# Mutations in a helical minibinder against calcineurin B homologous protein 3

The binding site on Xenopus laevis calcineurin B homologous protein 3 posed a mixed chemical problem: covering aliphatic and aromatic side chains while accommodating the acidic and basic groups among them. The binder was a three-helix protein of 86 residues. All structures and binding outcomes described here were computed predictions, not measurements.

Target sequence: GLSHSHSVETRELVEKTGFSAEQIEHLHKRFKSLSGDEPTIRRGHLNDISDLVLNPIRSKIIDAFFDKRNLRKGPSGYVEEINFEEFLIIMSYFRPLSQHMDEENISVCRTDKLRFLFNMYDSDNDNKITLEEYRKVVEELLSGNPNIEKEMARSIADGAMLEAASICVGQMEPDQVYEGITFDDFLKIWEGIDIETKMHIRFLNMESIPSCR

Starting binder: NLLAAVREFLRQPLRRVRRARSEDELNAAFYEASGTALTNPLTLRAVIRLAREDSDDDDEEVEEEIEELREAMEEVEEALREAARR

Each mutant was made from, and compared with, the best design so far, called the template. Spelled-out residues and numbered positions belong to the binder, and three-letter residues to the target.

## Asparagine 40 to serine

This mutation pushed predicted binding slightly upward and was carried forward. The asparagine, in helix 2, had no stable contact, whereas serine grazed Lys198. The shorter polar side chain may have fitted better beside the lysine.

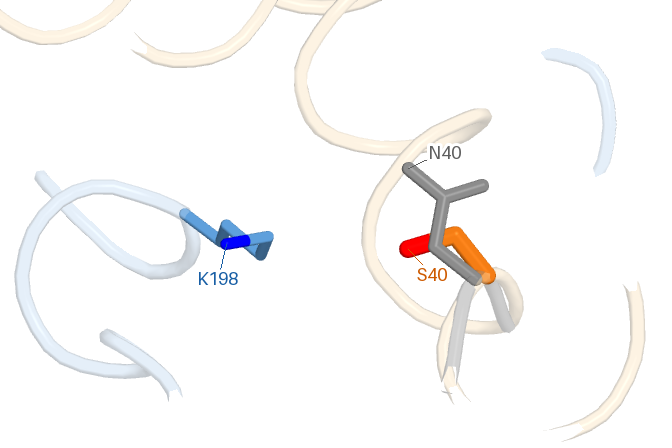
Asparagine 40 to serine near Lys198, with the old side chain gray, the new one orange and target residues blue. The close-ups each come from a single predicted structure, whose polar contacts are dashed; a bond that most other predictions lack is treated as absent in the text.

## Valine 6 to tyrosine and tyrosine 31 to asparagine

Versus the template, this mutant was predicted to bind better, and it became the new template. Position 6 in helix 1 still only brushed Ile148. In helix 2, position 31 kept its backbone hydrogen bond to Asn55 but exchanged contacts with Asp51, His200 and Arg202 for packing against Ile201. Neither mutation could be credited alone.

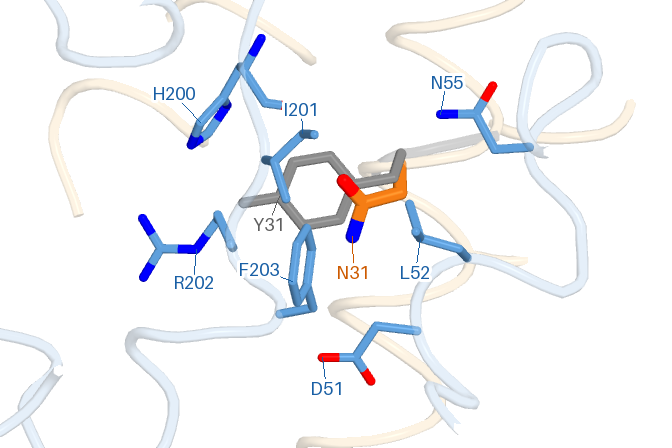
Tyrosine 31 to asparagine among Asp51, Asn55, Ile201 and Arg202.

## Glutamate 23 to isoleucine and leucine 42 to phenylalanine

The computed outcome for target engagement was a loss. In helix 2, position 23 traded a salt bridge with Arg213 for contact with Met206. Phenylalanine reached Tyr134, Ile181 and Phe186 but left Ala160 and Glu163. Either the lost charge or the altered packing could have been responsible.

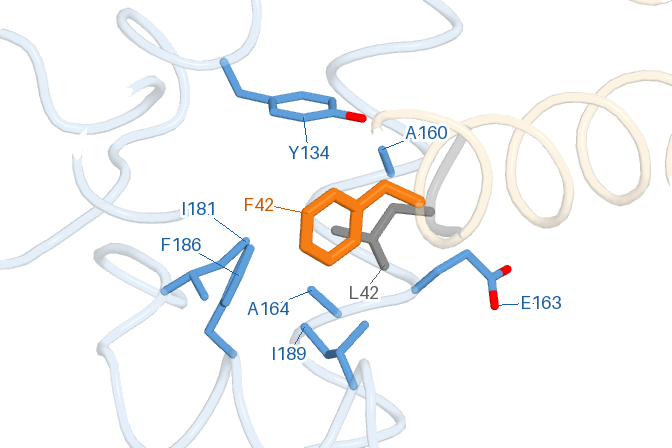
Leucine 42 to phenylalanine near Tyr134, Ala160 and Phe186.

## Phenylalanine 9 to alanine, threonine 39 to leucine and threonine 43 to tyrosine

With these mutations engineered in, the binder was a far looser predicted partner. Position 9 exchanged Leu142 for Ile148, leucine added Pro56 and Ile57, and tyrosine hydrogen-bonded to Tyr121 amid wider packing. Removing the ring from helix 1, or crowding helix 2, may have outweighed those additions.

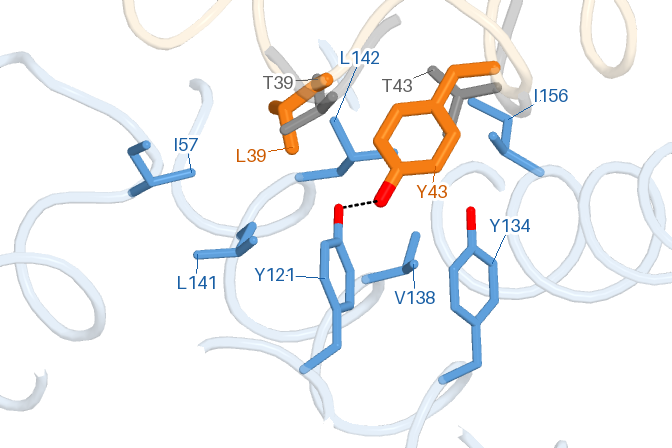
Threonine 43 to tyrosine and threonine 39 to leucine near Ile57, Tyr121 and Leu141.

## Glycine 35 to isoleucine and leucine 38 to tyrosine

This pair gave a poorer predicted binder than the template. Isoleucine reached Ile61, Phe94 and Met120, where glycine had made little contact. Tyrosine left Ile57, Lys198 and Met199 for neighbors including Tyr121 and Phe186, suggesting that the combined bulk reseated helix 2.

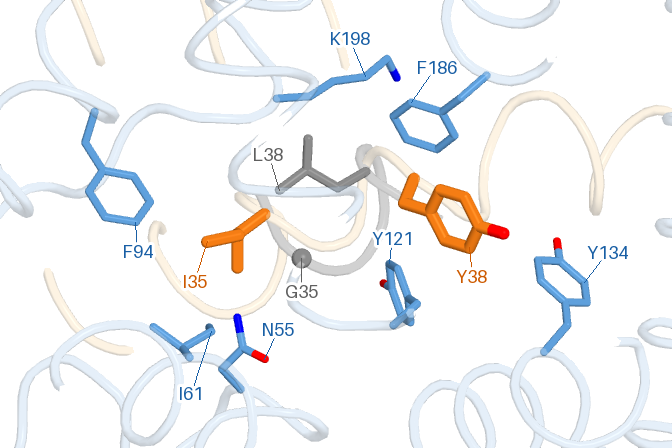
Leucine 38 to tyrosine and glycine 35 to isoleucine near Phe94 and Tyr121, with the old binder overlaid on the new pose.

## Aspartate 24 to phenylalanine and alanine 28 to serine

The mutant was modelled as probably indistinguishable from the template. Early in helix 2, phenylalanine replaced a like-charge approach to Asp51 with packing against Ser50, Asp51 and Leu204, while serine loosened contact with Asp51. The effects may have cancelled.

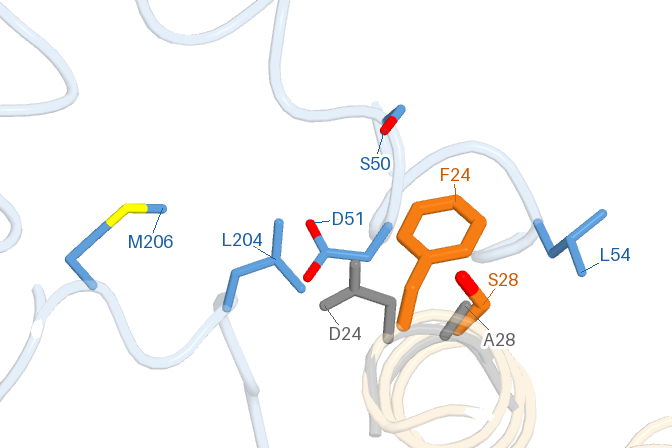
Aspartate 24 to phenylalanine and alanine 28 to serine near Ser50, Asp51 and Leu204.

## Leucine 38 to serine and glutamate 77 to tyrosine

These mutations left predicted binding essentially unmoved. Serine gave up leucine's packing against Ile57, Leu117, Lys198 and Met199 and gained a backbone hydrogen bond to Tyr121. In helix 3, tyrosine still touched Lys198 but lacked the salt bridge. The contacts did not explain this tolerance.

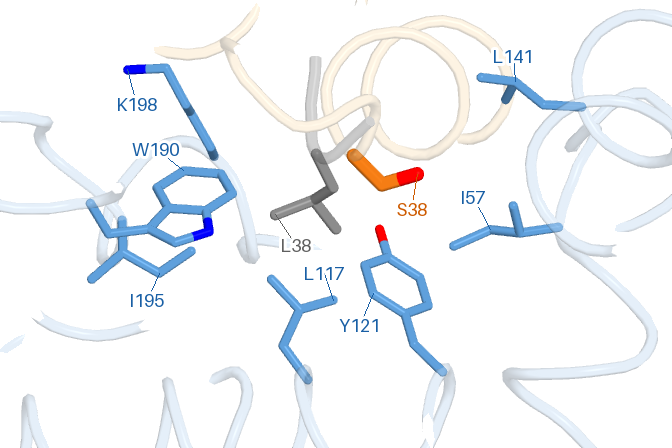
Leucine 38 to serine near Ile57, Leu117 and Tyr121.

## Aspartate 54 to glutamate

Compared with the template, this mutant was expected to bind about equally well. Neither acidic side chain made lasting contact with the target from this helix 2 position.

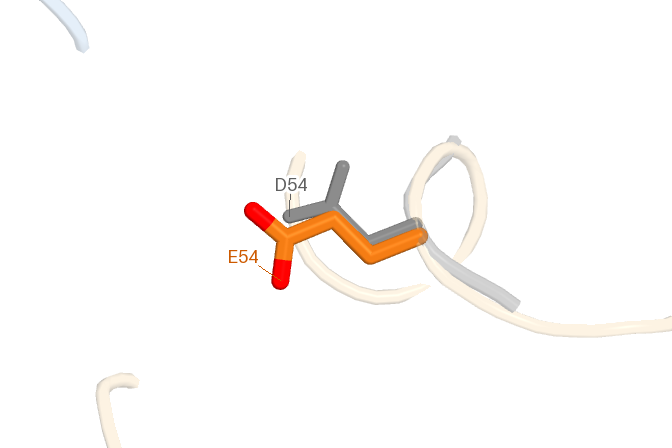
Aspartate 54 to glutamate, with no target residue close enough to draw.

## Glutamate 32 to glutamine and leucine 38 to isoleucine

The predicted outcome for engagement was no appreciable change. Position 32 lay against Leu54 with or without its charge, and isoleucine retained leucine's partners.

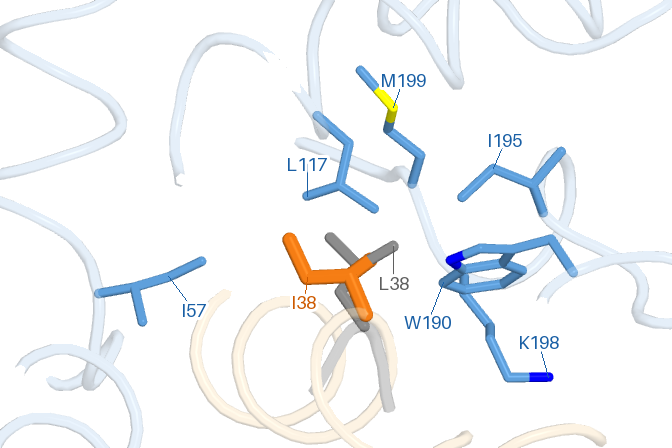
Leucine 38 to isoleucine near Ile57, Leu117 and Met199.

## Leucine 38 to isoleucine

Introduced alone, this mutation left the binder an essentially unchanged predicted partner. Both isomers met Ile57, Leu117, Lys198 and Met199, so the pocket apparently accepted either branching pattern.

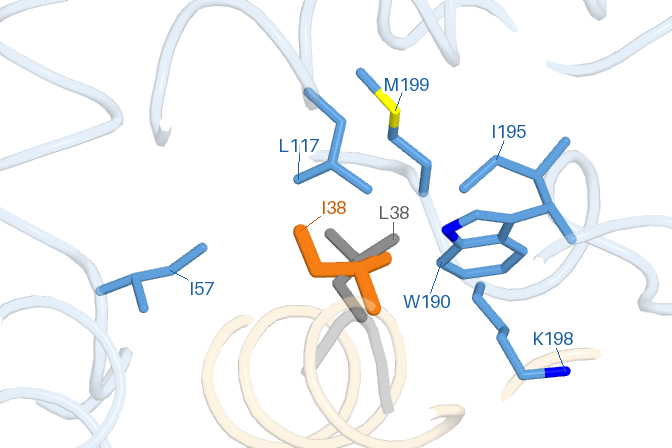
Leucine 38 to isoleucine among Ile57, Leu117, Lys198 and Met199.

## Alanine 37 to glutamine, leucine 38 to valine and proline 41 to tryptophan

This combination was computed to be on par with the template. Glutamine added a hydrogen bond to Lys198, while the shorter valine lost Ile57. Tryptophan kept Trp190, left Ile193 for Phe186 and Ile189, and hydrogen-bonded to Tyr121. Gains and losses may have balanced.

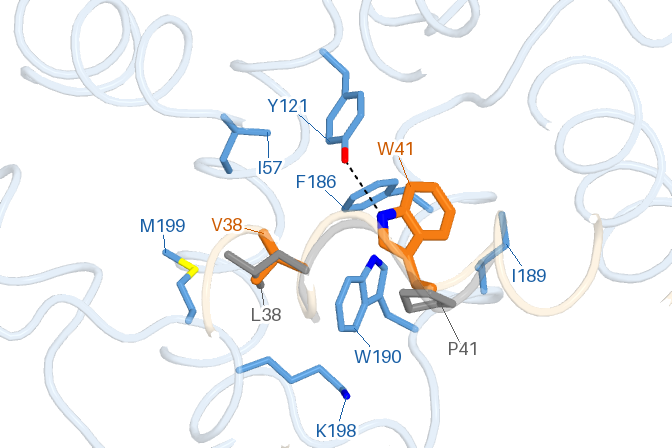
Leucine 38 to valine and proline 41 to tryptophan near Tyr121, Phe186 and Trp190.

## Aspartate 24 to tryptophan, arginine 49 to glutamate and arginine 81 to tyrosine

Predicted binding was hard to distinguish from the template's. Tryptophan removed the like-charge pairing with Asp51 but only skimmed the surface, and position 81 in helix 3 stayed against Thr197. In helix 2, glutamate turned a salt bridge with Glu163 into a like-charge approach, perhaps trading one repulsion for another.

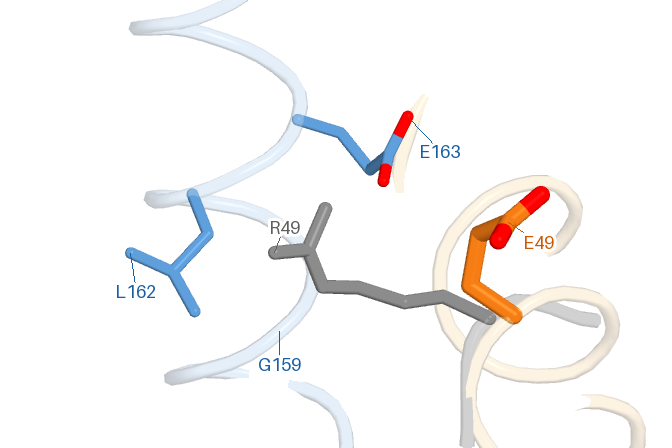
Arginine 49 to glutamate near Gly159, Leu162 and Glu163.

## Threonine 36 to isoleucine, leucine 38 to isoleucine and glutamate 77 to aspartate

These mutations pushed predicted binding upward, and all were carried forward. Position 36 now grazed Leu141 as well as Pro56. Position 38 kept its packing and added a backbone hydrogen bond to Tyr121, while aspartate preserved the Lys198 salt bridge. Elsewhere, tyrosine 6 settled against Leu142. Because isoleucine 38 alone had been neutral, the gain presumably required at least one of the other mutations.

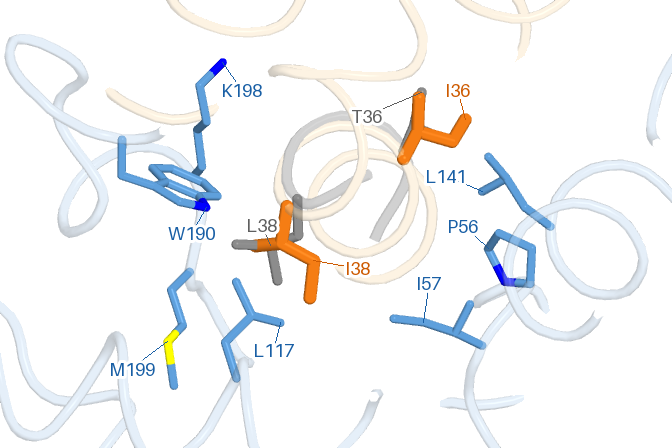
Leucine 38 to isoleucine and threonine 36 to isoleucine near Pro56, Leu117 and Leu141.

## Asparagine 27 to aspartate, aspartate 77 to glutamate and leucine 80 to phenylalanine

Versus the template, this mutant was predicted to bind worse. Aspartate 27 in helix 2 replaced a hydrogen bond to Arg202 with a salt bridge but sat near the like-charged Asp51. Position 77 kept its bridge, and phenylalanine left Thr197 and His200 for Lys198. Repulsion or repacking of helix 3 may have contributed.

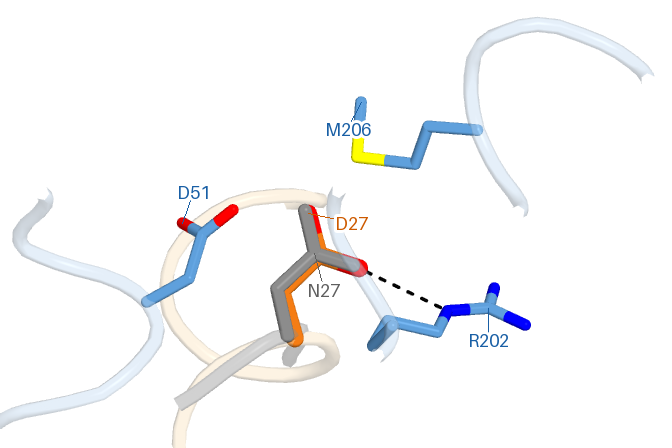
Asparagine 27 to aspartate near Asp51, Arg202 and Met206.

## Alanine 5 to tryptophan

The result for modelled engagement was a loss. This helix 1 position kept Ile148 and exchanged Asn147 for Leu142 and Asn145. Tyrosine 6 meanwhile lost Leu142, suggesting that the large indole displaced its neighbor.

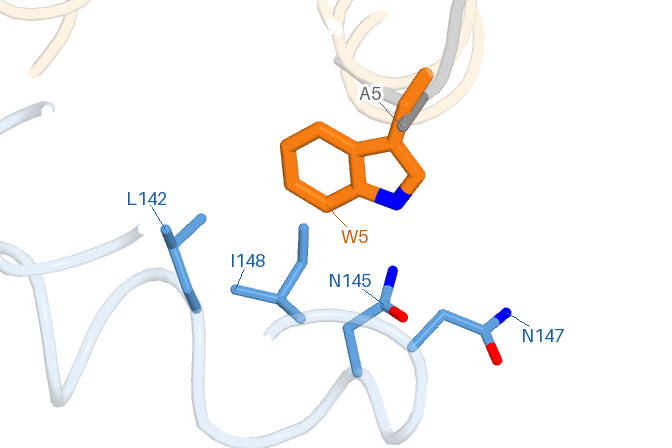
Alanine 5 to tryptophan near Leu142, Asn145 and Ile148.

## Leucine 2 to isoleucine, threonine 39 to phenylalanine and threonine 43 to isoleucine

With these mutations, the binder was expected to be about as tight a partner as before. Position 2 in helix 1 added Ile156, position 43 added Val138, and phenylalanine left Leu141 for Ile57, Leu117, Tyr121 and Val137. Losses elsewhere, including tyrosine 6 against Leu142, may have offset the extra packing.

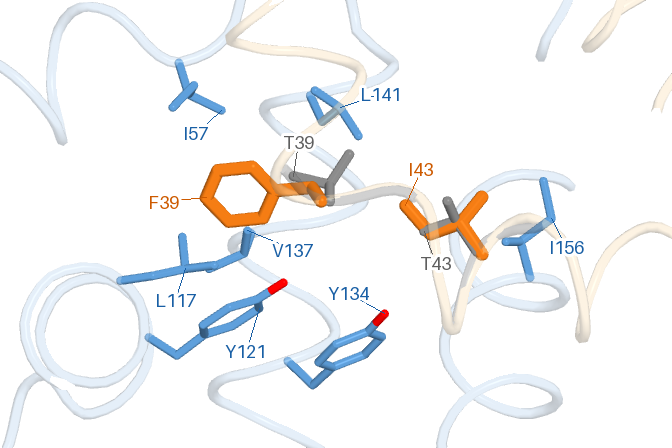
Threonine 39 to phenylalanine and threonine 43 to isoleucine near Tyr121, Val137 and Ile156.

## Proline 41 to tyrosine

This mutant was predicted to be roughly level with the template. Tyrosine kept Ile193 and swapped Trp190 for Ile189, apparently an even exchange of nonpolar surfaces.

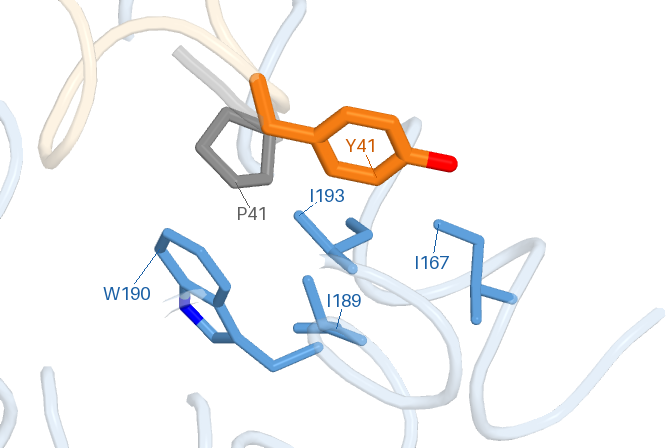
Proline 41 to tyrosine near Ile189, Trp190 and Ile193.

## Isoleucine 38 to asparagine

The mutant was modelled as a looser binder than the template. Asparagine gained Trp190 and a further hydrogen bond to Tyr121 but lost Ile57 and Met199. Burying an amide may have been costly, although serine's earlier tolerance, in a different background, argued against polarity as the whole explanation.

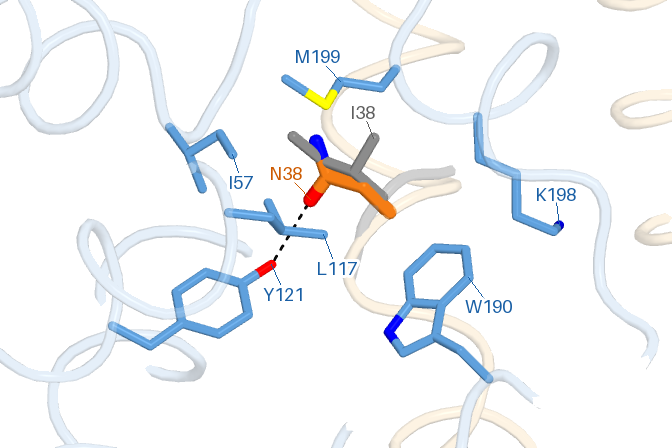
Isoleucine 38 to asparagine near Ile57, Tyr121 and Met199.

## The best design and what the predictions favored

The best design combined tyrosine 6, asparagine 31, isoleucine 36, isoleucine 38, serine 40 and aspartate 77. It was predicted to bind far better than the starting binder, with a confidently modelled interface.

Final binder: NLLAAYREFLRQPLRRVRRARSEDELNAAFNEASGIAITSPLTLRAVIRLAREDSDDDDEEVEEEIEELREAMEEVDEALREAARR

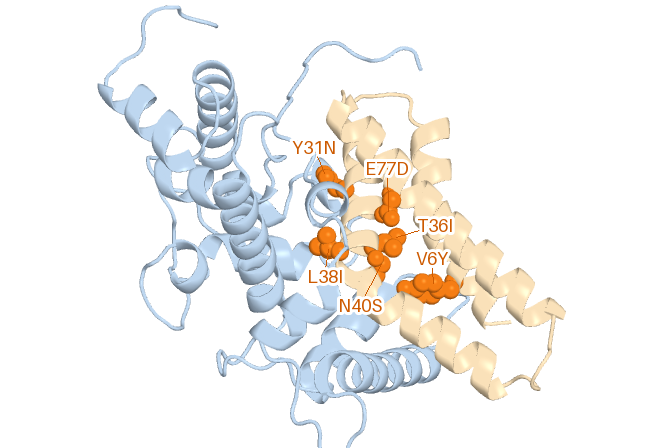
The final complex, with the target pale blue, the binder pale orange and side chains differing from the start as orange spheres.

The predictions favored a nonpolar face on helix 2, with isoleucine 38 against Ile57 and Leu117, leucine 42 against Ala160 and Ile189, and positions 43, 46, 47 and 50 around Ile156. Aromatic residues at 6 and 9 covered Leu142, beside a small residue at 5. Polar groups complemented the target's charges: serine 40 and aspartate 77 met Lys198, glutamate 23 and asparagines 27 and 31 met Arg202, and arginines 45 and 49 met Glu163. Positions 32, 41 and 54 tolerated the replacements tried.

The predictions disfavored tryptophan at 5 and asparagine at 38. Less certainly, because the mutations came in groups, they argued against removing the ring at 9 or the charge at 23, placing an acid at 27, enlarging 35, or putting aromatic rings at 38, 42, 43 or 80.